How a three-helix minibinder was reshaped against a ketosteroid isomerase-like protein

The target is a ketosteroid isomerase-like protein from an unclassified Rhodanobacter, and the chain shown may be only one domain of it. Proteins of this family typically fold as a curved sheet packed against helices.

Target sequence: MKFSAFNRHDAAAIENLYASDAILRSPDYPELLGNSKIADTYRWIFDAIPDAKDSIVTIESAANHVYVQFVLSGHLKDAGNKPISVRIMSVYTIKDHLVVSDSTYYDRKAP

The site combines one face of a helix (Lys37 to Ala48), neighbouring strands (Leu72 to Ile88) and several loops. Its greasy part includes Trp44, Ile45, Ile49, Leu72, Ile84 and Val86. Around this lie charged residues, among them Lys37, Asp47, Asp78, Lys82, Arg108 and Lys109, with Tyr29 exposed on a loop.

The binder is a minibinder of 74 residues. Its first helix supplies most of the contacts, its second supplies the rest, and its third lies largely away from the target.

Starting binder sequence: SELEPFVAAPAFLFRLVEDDEPAFERLARRRRRTAYRLLRRAERRGPRAGREARRYVRLFERLVERFRRGFREQ

The predicted pose of the binder on its target:
């Protein structure tokens, strides 16, 4: 679903998974409003990490929430192709088959 | 504004290099070039778009300084 679109670097497919008024919250930018803006952040991530890949560790759901633990890996193009690997936890709130809220958490220190 | 998602993405990206100052400075330099290119594009659209874009460029510069300060305080 979203992780398949991410691994294809398909920001348009990602955009369509979020509601037009969806909110993304993350540690370093606490509120990004709108599926178009959310997709644009993925376009910038794909530009920075051309081989970006999400690897799912755990998926759980309860009520209308989906909890995903995953690892983002790749190489930072503009940082000398530095390899990166970061553990991420995302909590998605689903309404009418769309993500209306995305709360994303990641470690402050990279492994 | 296309600058808002651009600022959100670098916040994440700088976290990935927060323990590697040469990599951070390389990344910050490249992203600053893009930020000002997007600012010039916004200014061509009009004064309101330009003012909004300048606000996000200031946020970007503060973000860079926060991470840069972290290296000095180690």
């Amino acid at each position: 679903m979203k992780f398949s679109a991410f691994n294809r670097h398909d920001a348009a497919a990602i955009e369509n998974l979020y509601a037009s008024d969806a909110i993304l919250r993350s540690p370093d930018y606490p509120e990004l409003l709108g599926n178009s803006k959310i997709a644009d952040t993925y376009r910038w991530i794909f530009d920075a990490i051309p081989d970006a890949k999400d690897s799912i560790v755990t998926i759980e759901s309860a009520a209308n929430h989906v909890y995903v633990q995953f690892v983002l890996s790749g190489h930072l193009k503009d940082a000398g192709n530095k390899p990166i690997s970061v553990r991420i936890m995302s909590v998605y709130t689903i309404k009418d088959h769309l993500v209306v809220s995305d709360s994303t958490y990641y470690d402050r220190k990279a492994p | 504004s296309e600058l808002e998602p651009f600022v959100a993405a670098p916040a994440f990206l700088f976290r990935l290099v927060e323990d590697d100052e040469p990599a951070f400075e390389r990344l910050a330099r490249r992203r600053r070039r893009t930020a000002y290119r997007l600012l010039r594009r916004a200014e061509r659209r009009g004064p309101r778009a330009g003012r909004e874009a300048r606000r996000y460029v200031r946020l970007f510069e503060r973000l860079v300084e926060r991470f840069r300060r972290g290296f000095r305080e180690q």

Every structure and every verdict below was computed, not measured, so whether any of these designs really binds is unknown. Each trial was compared with the reference, meaning the best design so far.

Trial 1 made two swaps, Val7→Leu on the binder's first helix and Leu59→Met on its third. Val7 only grazed the target's Tyr29, and Leu59 had no lasting contact. The modelled interaction got stronger, and both swaps entered the reference. Leu7 and Met59 now both rested against Tyr29. Longer, flexible side chains probably reached the ring more easily, though this trial can't divide the credit.

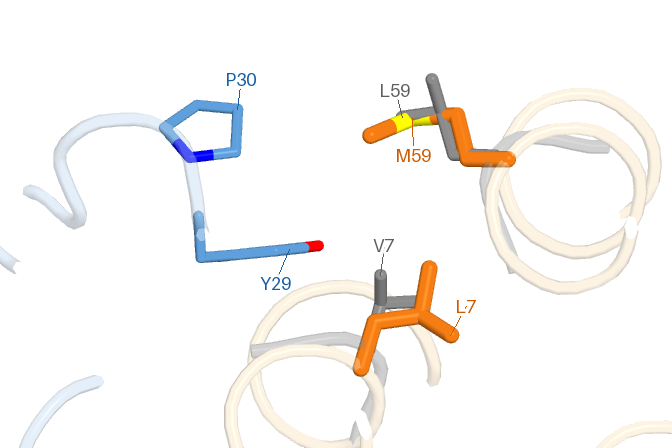
Val7→Leu and Leu59→Met near the target's Tyr29 and Pro30, with old side chains gray, new ones orange and target residues blue. The close-ups each come from a single predicted structure, whose polar contacts are dashed; only those that persist from model to model count as bonds in the text.

Trial 2 changed three residues of helix 1: Pro5→Phe, Phe12→Tyr and Leu13→Ile. Pro5 touched the target's Lys37 and Asp40, Phe12 sat among Ile45, Leu72, Ile88 and Tyr106, and Leu13 lay against Ile45, Ala48 and Ile49. The modelled interaction got much weaker, so the reference stood. The model gave no trustworthy placement for the new side chains, so the contacts can't say which swap did the harm.

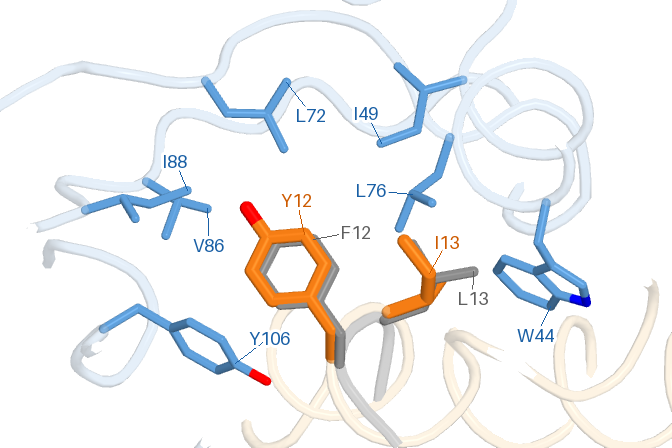
Phe12→Tyr and Leu13→Ile, with the target's Trp44, Ile49, Leu72, Leu76, Val86, Ile88 and Tyr106.

Trial 3 paired Leu16→Asp, late in helix 1, with Glu18→Tyr in the loop that follows. Leu16 covered the target's Ile84 and Val86, while Glu18 made only slight contact with Arg108, Lys109 and Ala110. This weakened the modelled interaction, and neither swap was kept. Asp16 lost Val86, while Tyr18 settled on Lys109 and Ala110. A charged side chain probably suits that greasy strand badly, but the two effects were not separated.

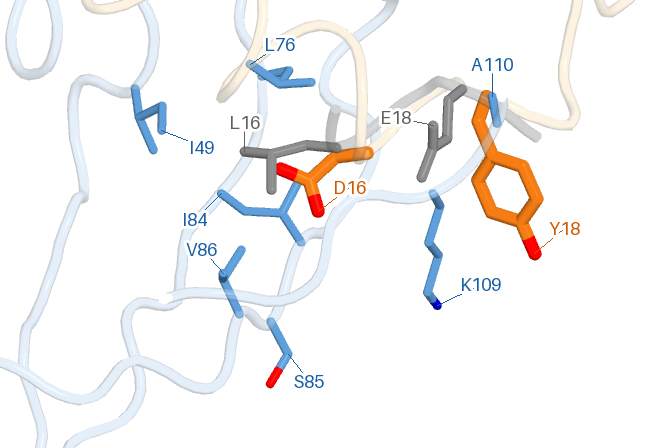
Leu16→Asp and Glu18→Tyr, with the target's Ile49, Leu76, Ile84, Ser85, Val86, Lys109 and Ala110.

Trial 4 altered helix 2 at three places: Arg26→Gln, Arg30→Ala and Arg31→Lys. Arg26 lay on the target's Asp78 and Ala79, Arg30 formed a salt bridge with Asp78, and Arg31 formed salt bridges with Asp47 and Asp78. The modelled interaction became stronger, and all three swaps joined the reference. Gln26 kept both neighbours, Ala30 still touched Asp78, and Lys31 kept its bridge to Asp47. Since salt bridges to Asp78 were lost, the contacts don't explain the gain.

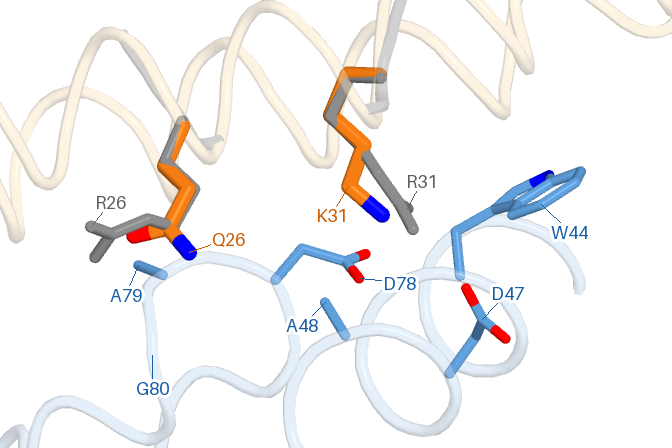
Arg31→Lys and Arg26→Gln, with the target's Trp44, Asp47, Ala48, Asp78, Ala79 and Gly80.

Trial 5 tested Leu7→Val alone, at the position where Leu7 rested on the target's Tyr29. The modelled interaction got weaker, and Leu7 stayed. Val7 merely brushed Tyr29, and the binder's Ala11 also lost touch with that ring. The shorter side chain probably covers less of it.

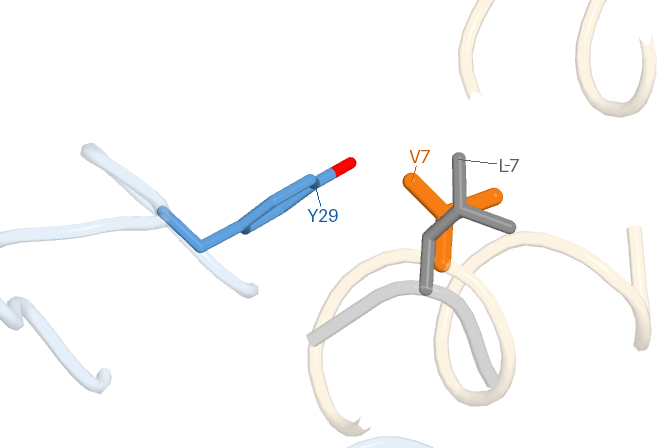
Leu7→Val beside the target's Tyr29.

Trial 6 was a single swap, Phe12→Leu. Phe12 touched the target's Ile45, Leu72 and Tyr106 from the middle of helix 1. With Leu there the modelled interaction weakened, and the reference was unchanged. Leu12 kept Tyr106 but lost Ile45 and Leu72. A smaller side chain without a ring probably fills this pocket less well.

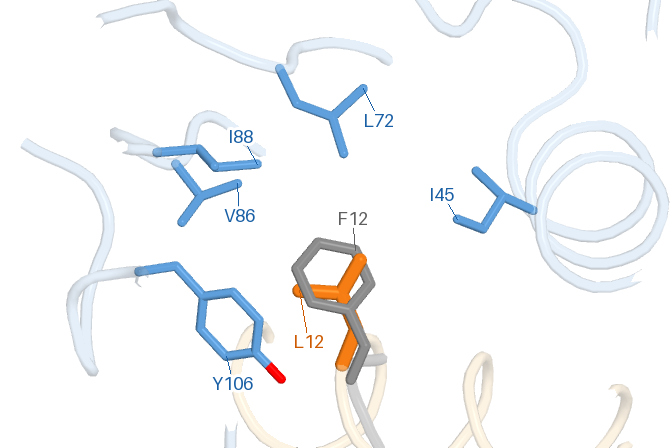
Phe12→Leu, with the target's Ile45, Leu72, Val86, Ile88 and Tyr106.

Trial 7 combined Leu7→Val and Phe12→Leu with Ala30→Arg. In the reference these residues met the target's Tyr29, the Ile45, Leu72 and Tyr106 group, and Asp78 respectively. Much weaker was the verdict on the modelled interaction, and nothing was carried forward. Arg30 did form a salt bridge with Asp78, but Leu12 again touched only Tyr106. The losses at 7 and 12 match their separate trials; the effect of Arg30 remains unknown.

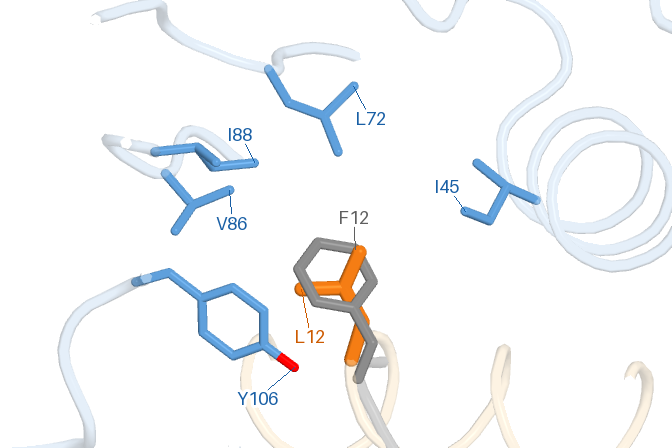
Phe12→Leu, from the triple swap, with the target's Ile45, Leu72, Val86, Ile88 and Tyr106.

Trial 8 returned to position 7 with Leu7→Tyr, where Leu7 lay against the target's Tyr29. The modelled interaction grew stronger, and Tyr7 entered the reference. It touched both Tyr29 and Pro30, although the binder's Met59 lost its own contact with Tyr29. A broad aromatic ring probably suits this tyrosine and proline surface.

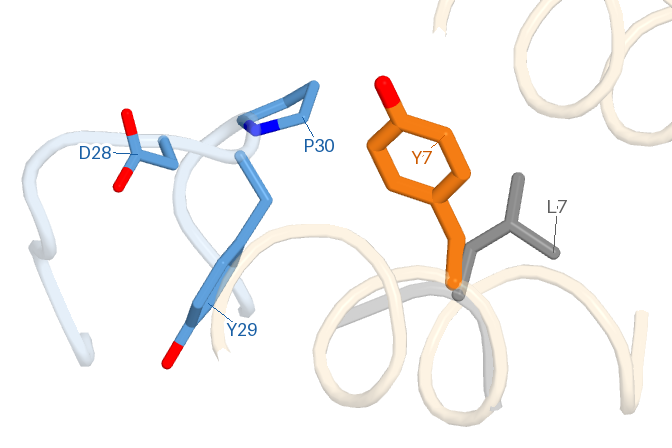
Leu7→Tyr, with the target's Asp28, Tyr29 and Pro30.

Trial 9 swapped Val17→Tyr, near the end of helix 1, where Val17 touched the target's Lys82. The modelled interaction got far weaker, and Val17 was retained. Tyr17 gained Leu76 and Ala79, yet elsewhere the binder's Leu13 lost Ile49 and its Leu27 lost a backbone hydrogen bond with Asp78. The added bulk probably disturbed its surroundings more than its own contacts repaid.

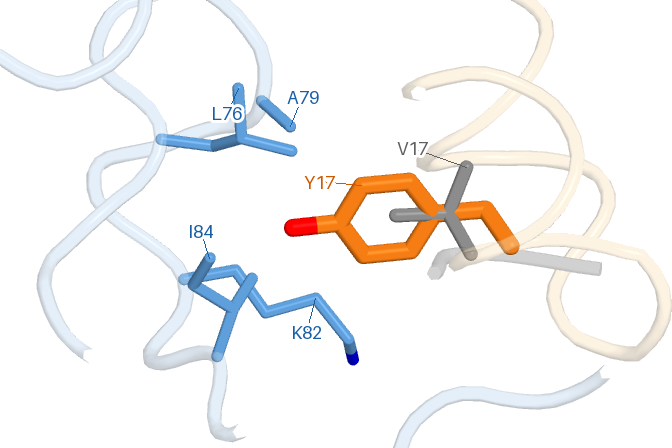
Val17→Tyr, with the target's Leu76, Ala79, Lys82 and Ile84.

Trial 10 joined Leu16→Trp with Ala23→Val. Leu16 covered the target's Ile84 and Val86, and Ala23, early in helix 2, lightly met Ala79 and Lys82. The result was a much weaker modelled interaction, and the reference held. Neither new side chain had a reliable placement. Tryptophan may simply be too large for the space, but the pair was not split.

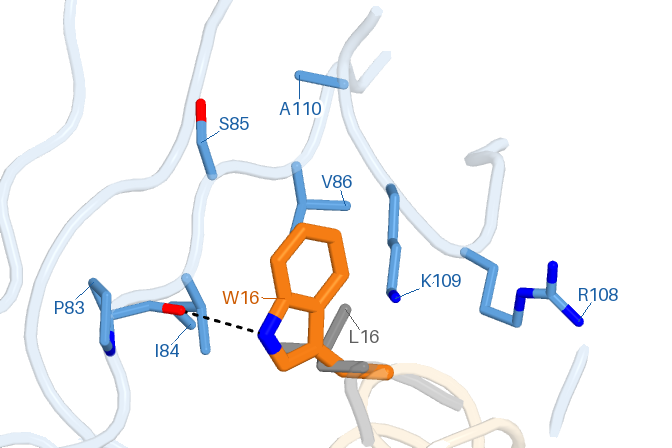
Leu16→Trp, with the target's Pro83, Ile84, Ser85, Val86, Arg108, Lys109 and Ala110.

Trial 11 made the swaps Asp19→Tyr, in the loop after helix 1, and Ala30→Glu. Asp19 touched the target's Lys109, and Ala30 touched Asp78. The modelled interaction was far weaker, and both swaps were dropped. Tyr19 spread over Lys109, Ala110 and Pro111, while Glu30 sat close to Asp78. Repulsion between those two acids is a likely cause, though Tyr19 may have contributed.

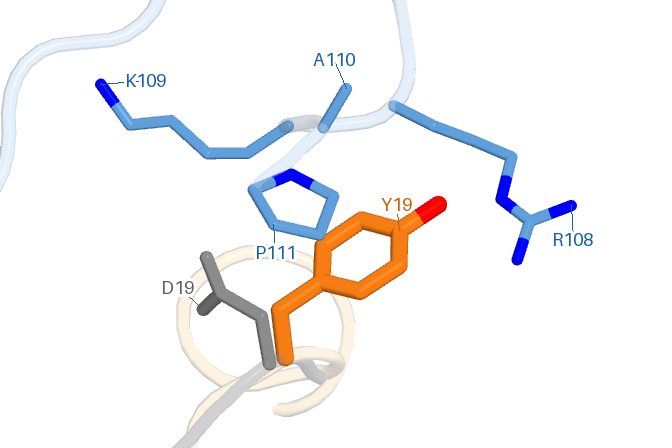
Asp19→Tyr, with the target's Arg108, Lys109, Ala110 and Pro111.

Trial 12 was Gln26→Asn on helix 2, where Gln26 lay against the target's Ala79. The modelled interaction was essentially unchanged, and the reference kept Gln26. Asn26 made only light contact with Asp78 and Ala79. The shorter amide probably reaches less far, at little cost.

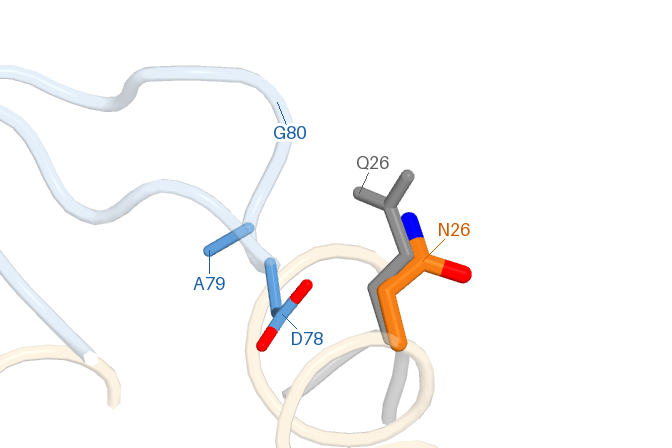
Gln26→Asn, with the target's Asp78, Ala79 and Gly80.

Trial 13 brought together Ala9→Pro and Gln26→Arg. Ala9 sat against the target's Trp44, and Gln26 against Ala79. The modelled interaction weakened greatly, so neither swap was adopted. Pro9 touched Thr41 and Trp44, Arg26 had only loose contacts, and the binder's Tyr7 lost Tyr29. Proline fits poorly inside a helix, which may be the reason, but Arg26 was not tested apart from it.

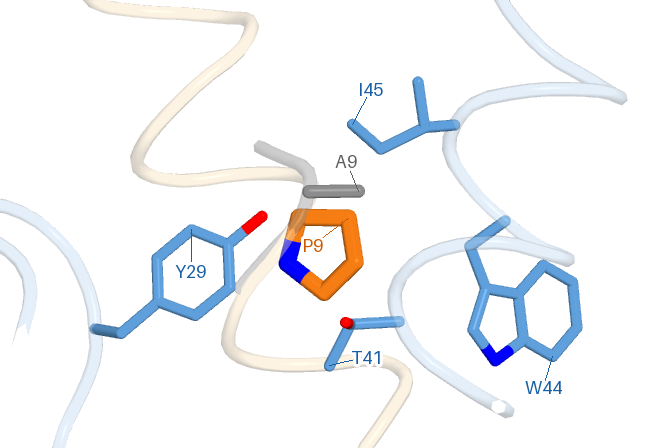
Ala9→Pro, with the target's Tyr29, Thr41, Trp44 and Ile45.

Trial 14 tried Pro5→His at the start of helix 1, where Pro5 met the target's Lys37 and Asp40. The modelled interaction came out weaker, and Pro5 remained. His5 added Ser36 and a hydrogen bond to Asp40, but Tyr7 again lost Tyr29. Losing proline's rigidity near the helix start may have outweighed the new bond.

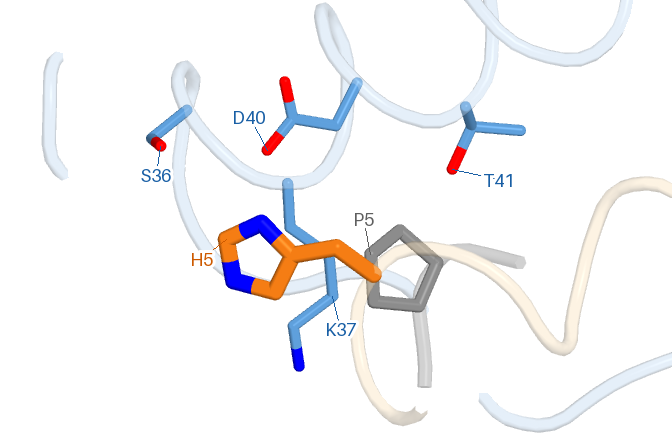
Pro5→His, with the target's Ser36, Lys37, Asp40 and Thr41.

Trial 15 swapped Pro10→Thr within helix 1, at a residue with no lasting contact with the target. The modelled interaction got stronger, and Thr10 joined the reference. It touched nothing on the target either, though the binder's Glu4 gained a hydrogen bond to Tyr29. The benefit may come from a steadier helix once an internal proline is gone.

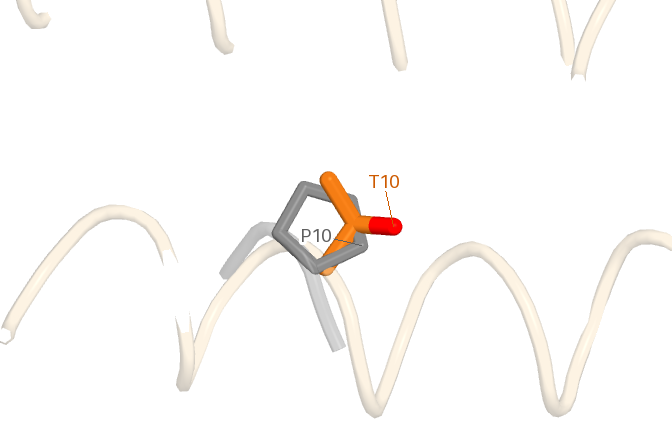
Pro10→Thr, with no target residue close enough to be drawn.

Trial 16 made three swaps: Leu16→His, Leu27→Lys and Thr34→Val. Leu16 covered the target's Ile84 and Val86, Leu27 touched Leu76 and shared a backbone hydrogen bond with Asp78, and Thr34 lay on Trp44. The modelled interaction became much weaker, and the reference stayed put. His16 gained Tyr106 and a hydrogen bond to the backbone of Asp107, Val34 kept Trp44, but Lys27 lost Leu76 and the backbone bond. Polar side chains at two greasy contacts are a plausible cause, with no way to apportion it.

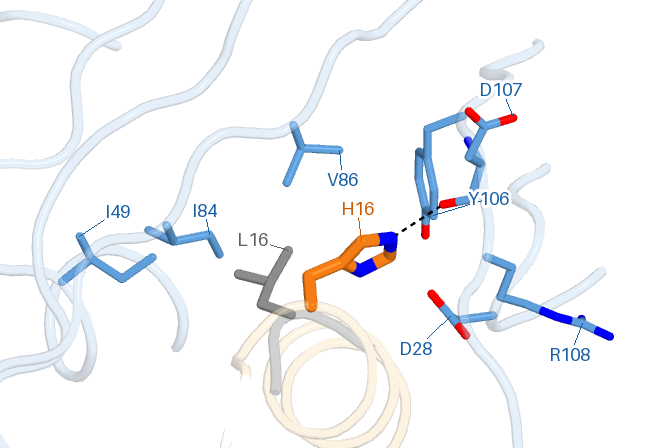
Leu16→His, with the target's Asp28, Ile49, Ile84, Val86, Tyr106, Asp107 and Arg108.

Trial 17 was Leu13→Arg, where Leu13 rested against the target's Ile45, Ala48 and Ile49. The modelled interaction weakened sharply, and Leu13 was kept. Arg13 made a hydrogen bond to the backbone of Trp44 and touched Ala48 and Leu76, but lost both isoleucines. A charged group probably pays too much to sit in such greasy surroundings.

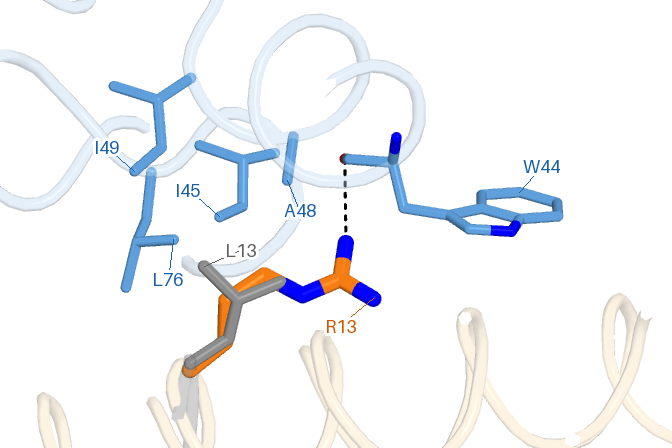
Leu13→Arg, with the target's Trp44, Ile45, Ala48, Ile49 and Leu76.

The best design overall was therefore the one from trial 15, with Val7→Tyr, Pro10→Thr, Arg26→Gln, Arg30→Ala, Arg31→Lys and Leu59→Met relative to the start. Its modelled interaction was far stronger than that of the starting design.

Final binder sequence: SELEPFYAATAFLFRLVEDDEPAFEQLARAKRRTAYRLLRRAERRGPRAGREARRYVRMFERLVERFRRGFREQ

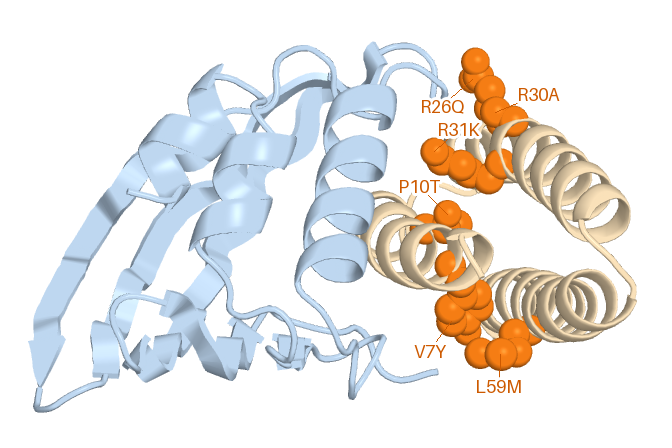
The whole final complex, target pale blue and binder pale orange, with the side chains that differ from the start as orange spheres.

The predictions favor a binder whose first helix carries a greasy ridge. Position 12 wants a phenylalanine against the target's Ile45, Leu72 and Tyr106, since leucine alone was weaker. Position 13 wants leucine near Ile45, Ala48 and Ile49, and arginine should be avoided there. Leucine also looks best at 16, against Ile84 and Val86; aspartate, tryptophan and histidine all went with weaker results, but always alongside other swaps. At 17, the modest valine beside Lys82 was far better than tyrosine.

Toward the target's Tyr29, position 7 favors a large side chain: leucine over valine, and tyrosine over leucine. Proline suits position 5, at the helix start, but not position 10, inside the helix, and it is suspect at 9. On the second helix, a small alanine at 30 seems adequate beside Asp78, and an acid there is best avoided, though neither point was tested alone. Position 26 tolerates glutamine or asparagine about equally. The broader lesson is that a new contact, even a hydrogen bond, did not reliably mean a stronger predicted interaction when it cost greasy contact or disturbed neighbouring residues.